Client: What surface of the target does the binder cover?

Consultant: The site lies across helices and adjoining loops of an FCP1 homology domain-containing protein from a viral metagenome. All structures and binding effects here are computed, so treat them as plausible estimates rather than measurements.

Client: The target sequence is: MEIRVDIDGTLCDYMDWDDAGEPVLESVFPRADVIDRVNELFDEGETIVIWTARVEGERAATEQQLRSFGVHYDRLEMGKPVFDLMIDDRARHPKDWLCGTAYGRPW

The starting nanobody, numbered sequentially along its chain, is: QVKLEESGGGLVQAGGSLRLSCAASGSTDDILSMGWFRQAPGKEREFVADITVKRGTTYYADSVKGRFTIYRDNYKNTVYLQMNSLKPEDTAVYYCNAHVRGARGPYWGQGTQVTVSS

Predicted structure:
């Protein structure tokens, strides 16, 4: 199964935000519970694609950050379109995903 | 709790080789991956290599690909880093780490010094 996983707000988050509503980048922390669950799916043989709105010029720094967090994945895809809200039957918020007993529909 | 103990560091001339070892003890059944980071003086800790426990998938920093090899032994609790064709820029303290199911973050060893003389 191909599983797409976001970075900012999903695999990591930020303790601080500036007056413009942008994250204070040095306040970044990994979300160990999300990372553990993603790595379990990777170890079970699922295809993990990291899919981020970060731009292509940030690829090298993004890969280094993912490795420092211990994230295991098959591909990193940059330049995910920016949006405010996604309503989709194949999407889960990480909080609901970690607390739920099931995820996704078979079809 | 997981405890990590590194060994194998030392002084070596450029072009030489070293093998680092990291033995895990304690609650090792929940280890998901083991790996190596390094930190040179005045620099941030950087990723070197990682290996997953179940699939044995390996990851390398670009700076070490083709020169370093990470592997686990048949006992599953020890990871090795074979470092070949060493360069002065490989000089750093090398830290073993382990990602453990349910832990708040990775466990770290105390580090072993690797010094590559020109």
């Amino acid at each position: 199964m191909e599983i797409r996983v976001d970075i900012d707000g999903t695999l990591c988050d930020y303790m601080d935000w500036d007056d413009a509503g942008e994250p204070v980048l040095e306040s970044v922390f990994p979300r160990a519970d999300v990372i553990d669950r993603v790595n379990e799916l990777f170890d079970e043989g699922e295809t993990i694609v990291i899919w981020t709105a970060r731009v292509e010029g940030e690829r090298a720094a993004t890969e280094q950050q993912l490795r420092s967090f211990g994230v295991h994945y098959d591909r990193l895809e940059m330049g995910k379109p920016v949006f405010d809200l996604m309503i989709d039957d194949r999407a889960r918020h990480p909080k609901d995903w970690l607390c739920g007993t099931a995820y996704g529909r078979p079809w | 709790q997981v405890k990590l103990e590194e060994s194998g560091g030392g002084l070596v001339q450029a072009g030489g080789s070293l093998r680092l070892s990291c033995a895990a003890s304690g609650s090792t059944d929940d280890i998901l991956s083991m790996g190596w980071f390094r930190q040179a003086p005045g620099k941030e800790r950087e990723f070197v290599a990682d290996i997953t426990v179940k699939r044995g998938t390996t990851y390398y920093a670009d700076s070490v690909k083709g020169r370093f090899t990470i592997y686990r032994d048949n006992y599953k609790n020890t990871v090795y880093l074979q470092m070949n064709s060493l360069k002065p820029e490989d000089t750093a303290v090398y830290y073993c780490n382990a990602h453990v199911r349910g832990a708040r973050g990775p466990y770290w060893g105390q580090g072993t010094q690797v010094t590559v003389s020109s």

The first trial changes binder lysine 54 to leucine, in the CDR2 loop. Keep or toss, binding-wise?

Consultant: The starting design has no dependable pose, so its residues have no assignable contacts. Toss; predicted binding worsens. The variant is unsettled too, and any comparison between such uncertain poses is tentative.

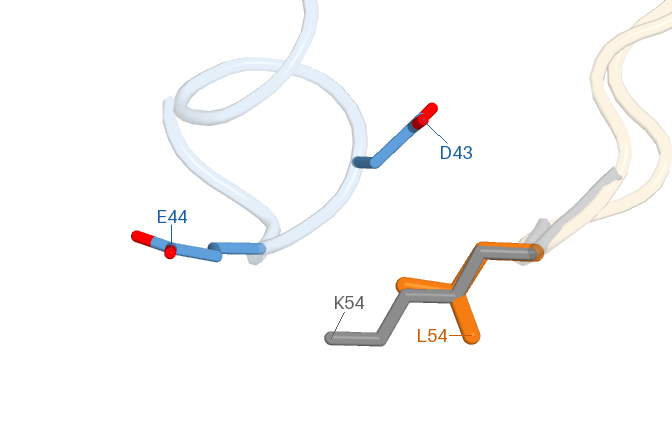
Lysine 54 to leucine near target Asp43 and Glu44, with the old side chain gray, the new one orange and target residues blue. Here and below, any dashes link polar atoms that lie close in one sampled model; a bond that most other predictions lack is treated as absent in the text.

Client: Could threonine 52 to tyrosine, also in CDR2, cost the binder some grip?

Consultant: Yes, the modelled grip loosens. The ring adds bulk, but no reliable pose shows where it goes.

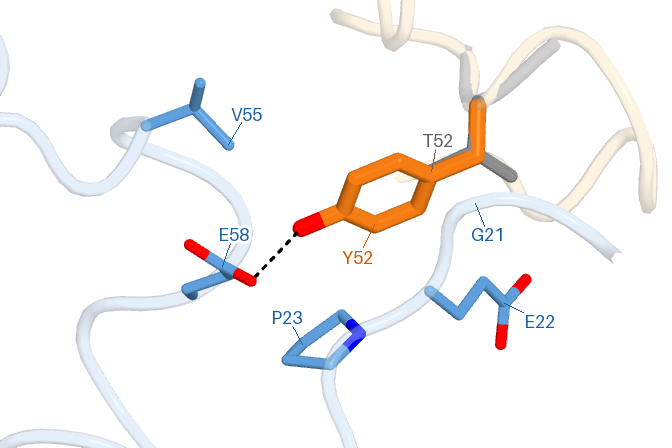
Threonine 52 to tyrosine near target Glu22, Pro23 and Val55, with the old binder laid onto the new pose.

Client: What is the expected effect of threonine 57 to serine in CDR2, with histidine 99 to arginine in CDR3?

Consultant: They are expected to diminish binding. The placement stays uncertain, and this trial cannot separate the two.

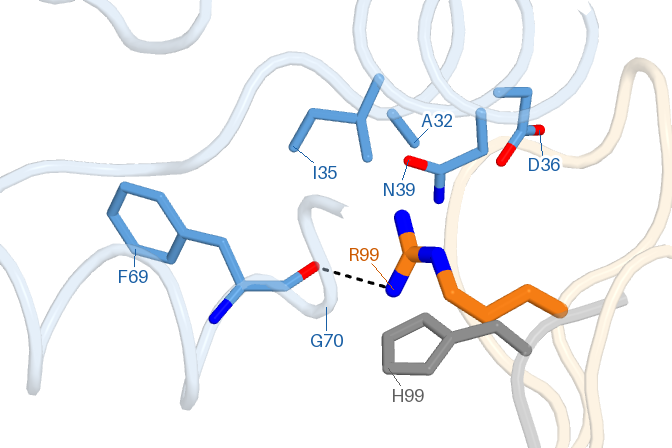
Histidine 99 to arginine near target Asp36, Asn39 and Phe69.

Client: And threonine 57 to serine alone: keep or toss?

Consultant: Toss; computed binding falls. Removing just a methyl group is unfavorable here, with no trustworthy contacts to say why.

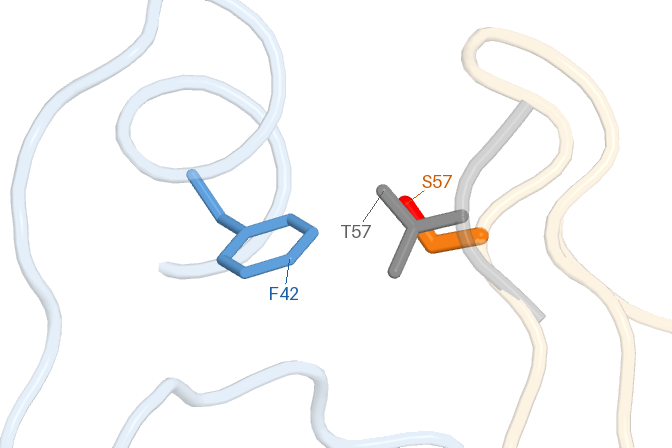
Threonine 57 to serine near target Phe42.

Client: Could arginine 55 to glutamate with tyrosine 59 to arginine, both in CDR2, weaken the hold?

Consultant: Yes, the predicted hold weakens. One charge is reversed and another added, and the binder remains unsettled.

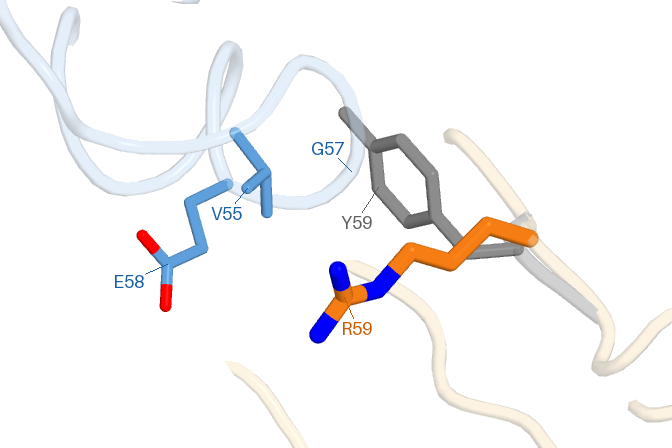
Tyrosine 59 to arginine near target Val55, Gly57 and Glu58, with the old binder laid onto the new pose.

Client: For my report, what should threonine 52 to histidine do?

Consultant: It is expected to reduce binding. Like tyrosine, it puts a ring here without yielding a credible pose.

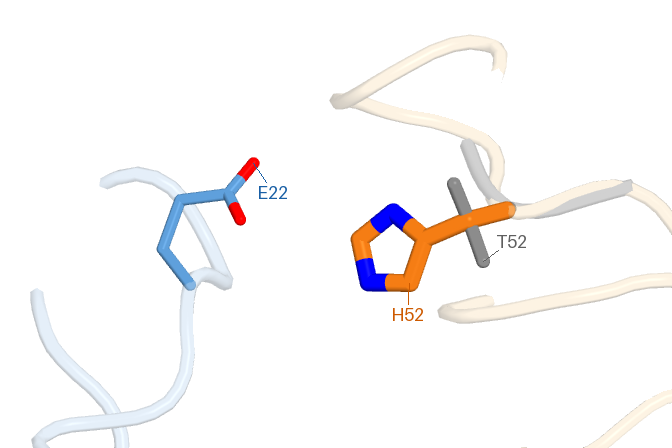
Threonine 52 to histidine near target Glu22, with the old binder laid onto the new pose.

Client: Arginine 55 to serine with tyrosine 59 to aspartate: keep or toss?

Consultant: Toss; modelled binding worsens. Both side chains shrink and the loop becomes more negative, but the geometry is too doubtful to interpret.

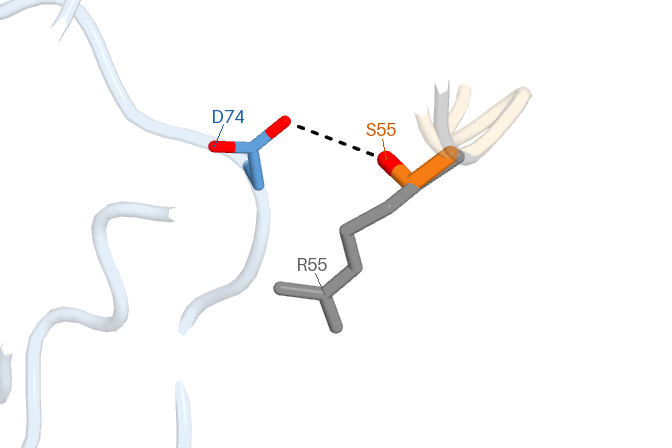
Arginine 55 to serine near target Asp74, with the old binder laid onto the new pose.

Client: Could aspartate 50 to serine in CDR2, with valine 100 to isoleucine in CDR3, cost some grip?

Consultant: Yes, the computed grip slackens. The pair removes a charge and enlarges a branched side chain, with no firm pose emerging.

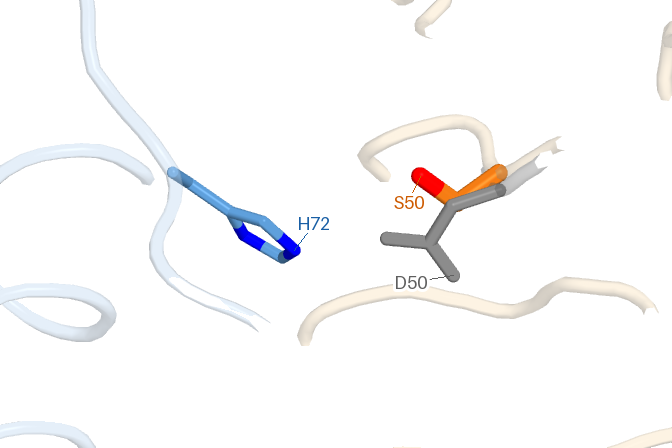
Aspartate 50 to serine near target His72.

Client: What do you expect from tyrosine 59 to glutamine with arginine 101 to tyrosine, the latter in CDR3?

Consultant: Weaker predicted binding. The placement is still unreliable, so I cannot blame either substitution.

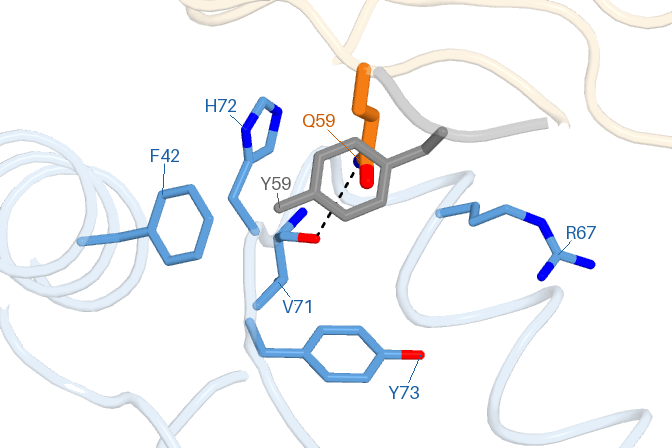
Tyrosine 59 to glutamine near target Phe42, Arg67 and His72.

Client: Arginine 55 to tyrosine with tyrosine 59 to phenylalanine: keep or toss?

Consultant: Toss; predicted binding declines, again without a dependable pose. The starting sequence remains the best design so far.

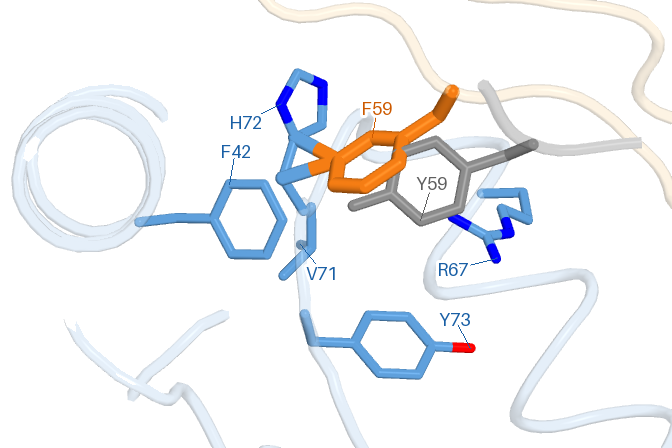
Tyrosine 59 to phenylalanine near target Phe42, Arg67 and Tyr73.

Client: Could valine 100 to glycine loosen the binder's grip?

Consultant: No, the modelled grip tightens greatly, and this becomes the best design so far. A pose now emerges, although Gly100 has no consistent contact with the target. Valine branches close to the backbone and restricts its shape, so removing it may let CDR3 settle into a more suitable conformation.

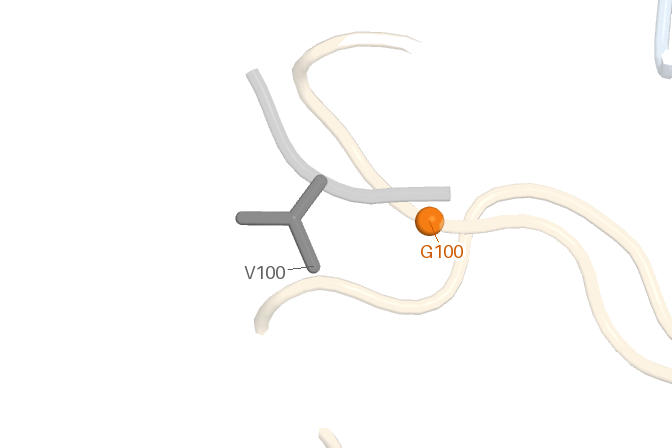
Valine 100 to glycine, with no target residue close enough to be drawn.

Client: On that design, what is expected of serine 33 to leucine in CDR1, with aspartate 50 to serine?

Consultant: Binder Ser33 hydrogen-bonds to target His72, and binder Asp50 forms a salt bridge with target Arg67. The pair is expected to diminish binding sharply, and the pose becomes unreliable. Leucine's side chain cannot hydrogen-bond and serine has no charge, so either loss could be responsible. Both are discarded.

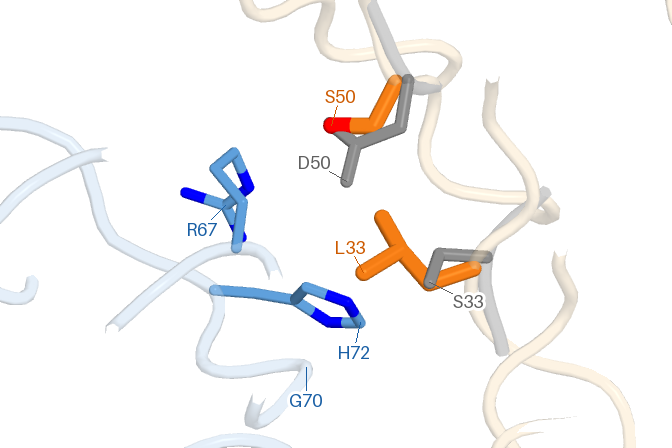
Serine 33 to leucine and aspartate 50 to serine near target Arg67, Gly70 and His72, with the variant laid onto the earlier design's pose.

Client: Tyrosine 59 to phenylalanine by itself: keep or toss?

Consultant: Binder Tyr59 rests against target Arg67 and Tyr73 and hydrogen-bonds to the latter's backbone. Toss; predicted binding is much worse. Phe59 lies against target Phe42, Arg67 and His72, but lacks the hydroxyl for that bond. Binder Asp50 trades its salt bridge to target Arg67 for a hydrogen bond to target His72, and binder Arg55 loses its salt bridge to target Asp74. In this design, the hydroxyl may help hold that polar network in place.

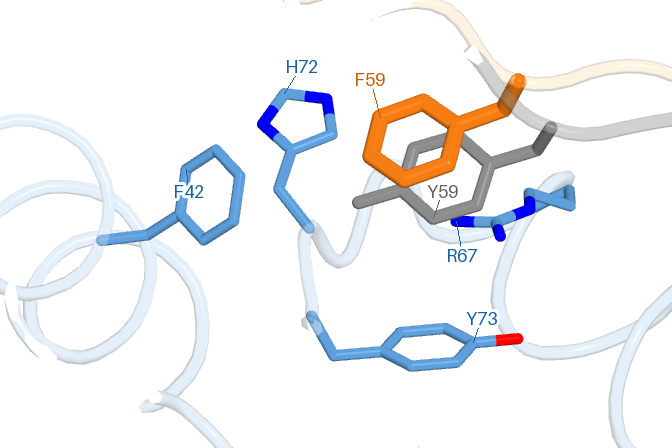
Tyrosine 59 to phenylalanine among target Phe42, Arg67, His72 and Tyr73.

Client: Could leucine 32 to tryptophan in CDR1, with histidine 99 to phenylalanine, cost some grip?

Consultant: Binder Leu32 only grazes target Asn39, Asp43 and His72. Binder His99 lies against target Phe69 and Gly70 and hydrogen-bonds to the backbone of target Ser68. No, the computed grip tightens, and both substitutions join Gly100 in the best design so far.

Trp32 spreads over target Asp36, Asn39, Glu40 and Asp43, hydrogen-bonding to Asp36. Phe99 gives up its hydrogen bond but covers target Ser68, Phe69 and Gly70. Tryptophan's broad ring and NH donor plausibly suit that acidic helix, though neither substitution can take sole credit. Binder Asp50 again switches to target His72 and the same two salt bridges vanish, so they appear dispensable here.

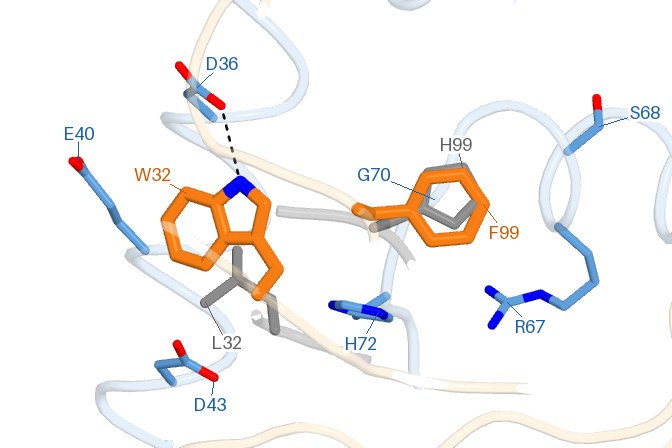
Leucine 32 to tryptophan and histidine 99 to phenylalanine near target Asp36, Glu40, Ser68 and Gly70.

Client: What is the expected effect of now changing tyrosine 59 to phenylalanine and glycine 100 to histidine?

Consultant: Binder Tyr59 now sits against target Arg67 and His72, still bonding to the backbone of target Tyr73, while binder Gly100 just brushes target Asp36. The pair is expected to enhance binding, and both carry forward into the best design so far.

Phe59 contacts target Phe42, Arg67 and His72, and the binder's framework residue Phe37 comes to rest on target Arg67. His100 finds no lasting partner. Losing the hydroxyl may cost less now that the salt bridges are already gone, but the histidine could also be responsible, and the contacts do not settle it.

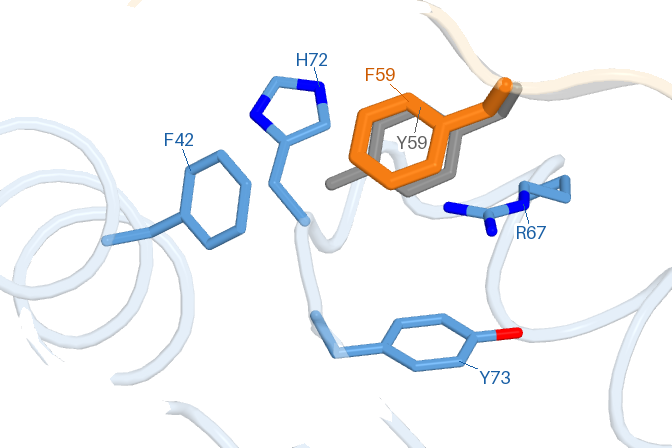
Tyrosine 59 to phenylalanine beside target Phe42, Arg67, His72 and Tyr73.

Client: Threonine 52 to serine with glycine 102 to proline, the latter in CDR3: keep or toss?

Consultant: Binder Thr52 leans on target His72, and the backbone of binder Gly102 hydrogen-bonds to target Asp36. Toss; modelled binding drops steeply, and no dependable pose remains. Serine offers less packing surface, while proline stiffens the loop and has no backbone NH to donate. Either could explain the drop.

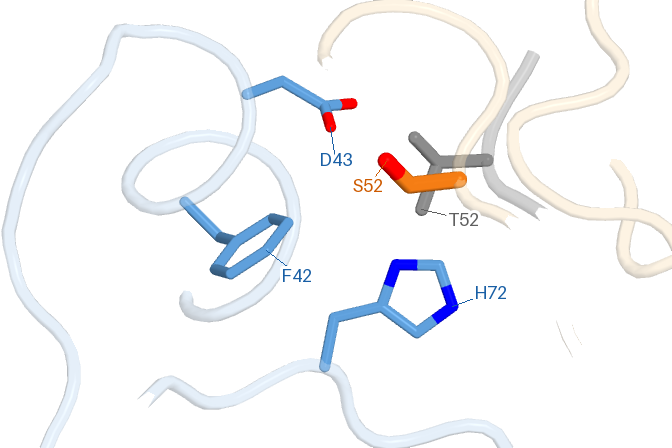
Threonine 52 to serine near target Phe42, Asp43 and His72.

Client: Could tryptophan 32 to histidine with phenylalanine 99 to glutamine weaken the hold?

Consultant: Binder Trp32 covers target Asp36, Asn39 and Glu40, hydrogen-bonding to Asp36, and binder Phe99 covers target Ser68, Phe69 and Gly70. Yes, the predicted hold weakens greatly, so both are dropped. His32 merely skims target Asn39, Gly70 and His72, and Gln99 retains only target Gly70. The smaller, more polar pair probably leaves too much surface uncovered.

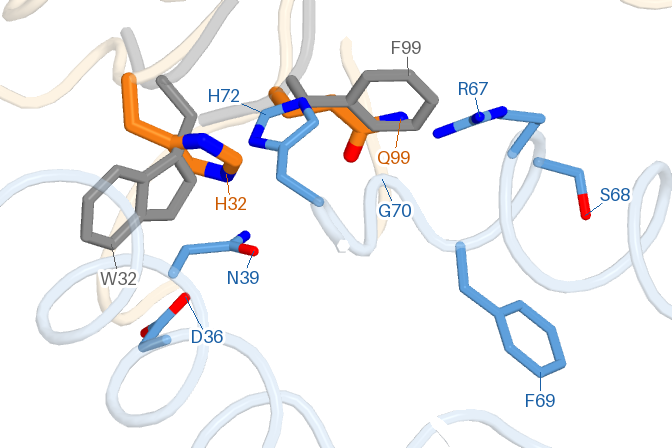
Tryptophan 32 to histidine and phenylalanine 99 to glutamine near target Asp36, Asn39, Phe69 and Gly70.

Client: For the report, what about threonine 52 to histidine with lysine 54 to arginine?

Consultant: Binder Thr52 touches target His72, and binder Lys54 lies against target Asp43. The pair is expected to diminish binding greatly and is discarded.

His52 reaches target Phe42, Asp43 and His72, and Arg54 adds a salt bridge to Asp43. Binder Trp32 and Ser33 gain packing on target His72, and binder Arg55 regains its bridge to target Asp74. However, binder Trp32 loses its packing on target Asp36, binder Asp50 its bond to target His72, and binder Arg55 its packing on target Asp43. The bulkier pair may nudge the binder out of its better fit, despite the new salt bridges.

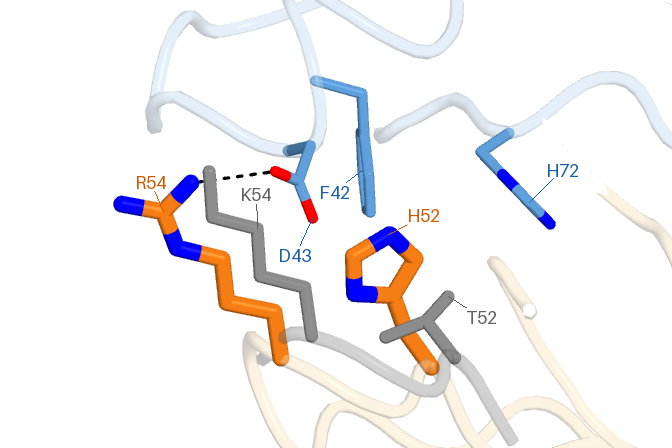
Threonine 52 to histidine and lysine 54 to arginine near target Phe42, Asp43 and His72.

Client: Which design is best overall?

Consultant: The one with leucine 32 to tryptophan, tyrosine 59 to phenylalanine, histidine 99 to phenylalanine and valine 100 to histidine, by way of glycine. Its predicted binding is far better than the start's, with moderate confidence in the interface.

Its sequence is: QVKLEESGGGLVQAGGSLRLSCAASGSTDDIWSMGWFRQAPGKEREFVADITVKRGTTFYADSVKGRFTIYRDNYKNTVYLQMNSLKPEDTAVYYCNAFHRGARGPYWGQGTQVTVSS

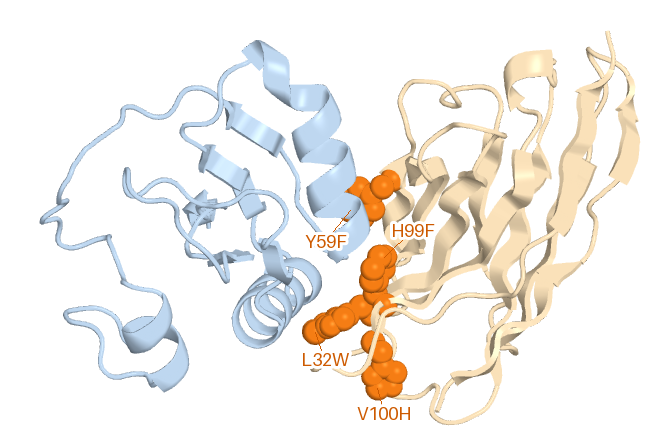
The whole final complex, with the target pale blue, the binder pale orange and side chains that differ from the start as orange spheres.

Client: So what does this target want from a binder?

Consultant: The predictions favor aromatic cover, supported by well-placed polar groups. On the target's acidic helix, they favor a large ring with a hydrogen-bond donor at binder position 32, facing Asp36, Asn39 and Glu40. Binder Gly102 adds a backbone bond to target Asp36, and binder Arg101 pairs with target Glu40. Phenylalanine at binder position 99 suits target Ser68 through Gly70.

Around target His72, they favor compact binder residues: Ser33 and Asp50 for hydrogen bonds, Thr52 for packing. Binder Lys54, Arg55 and Thr57 cover the patch formed by target Phe42 and Asp43. Target Arg67 lies against binder Phe37, Phe47 and Phe59, although phenylalanine at 59 is favored only alongside the other retained substitutions.

The predictions argue against rings at binder position 52 and against shrinking 32 and 99 together. Valine or isoleucine at 100 and proline at 102 also look unpromising, though the latter two appear only in paired trials. Binder Asp62 sits near the like-charged target Glu63, a possible repulsion that remains untested. Extra salt bridges do not appear worth disturbing the overall fit.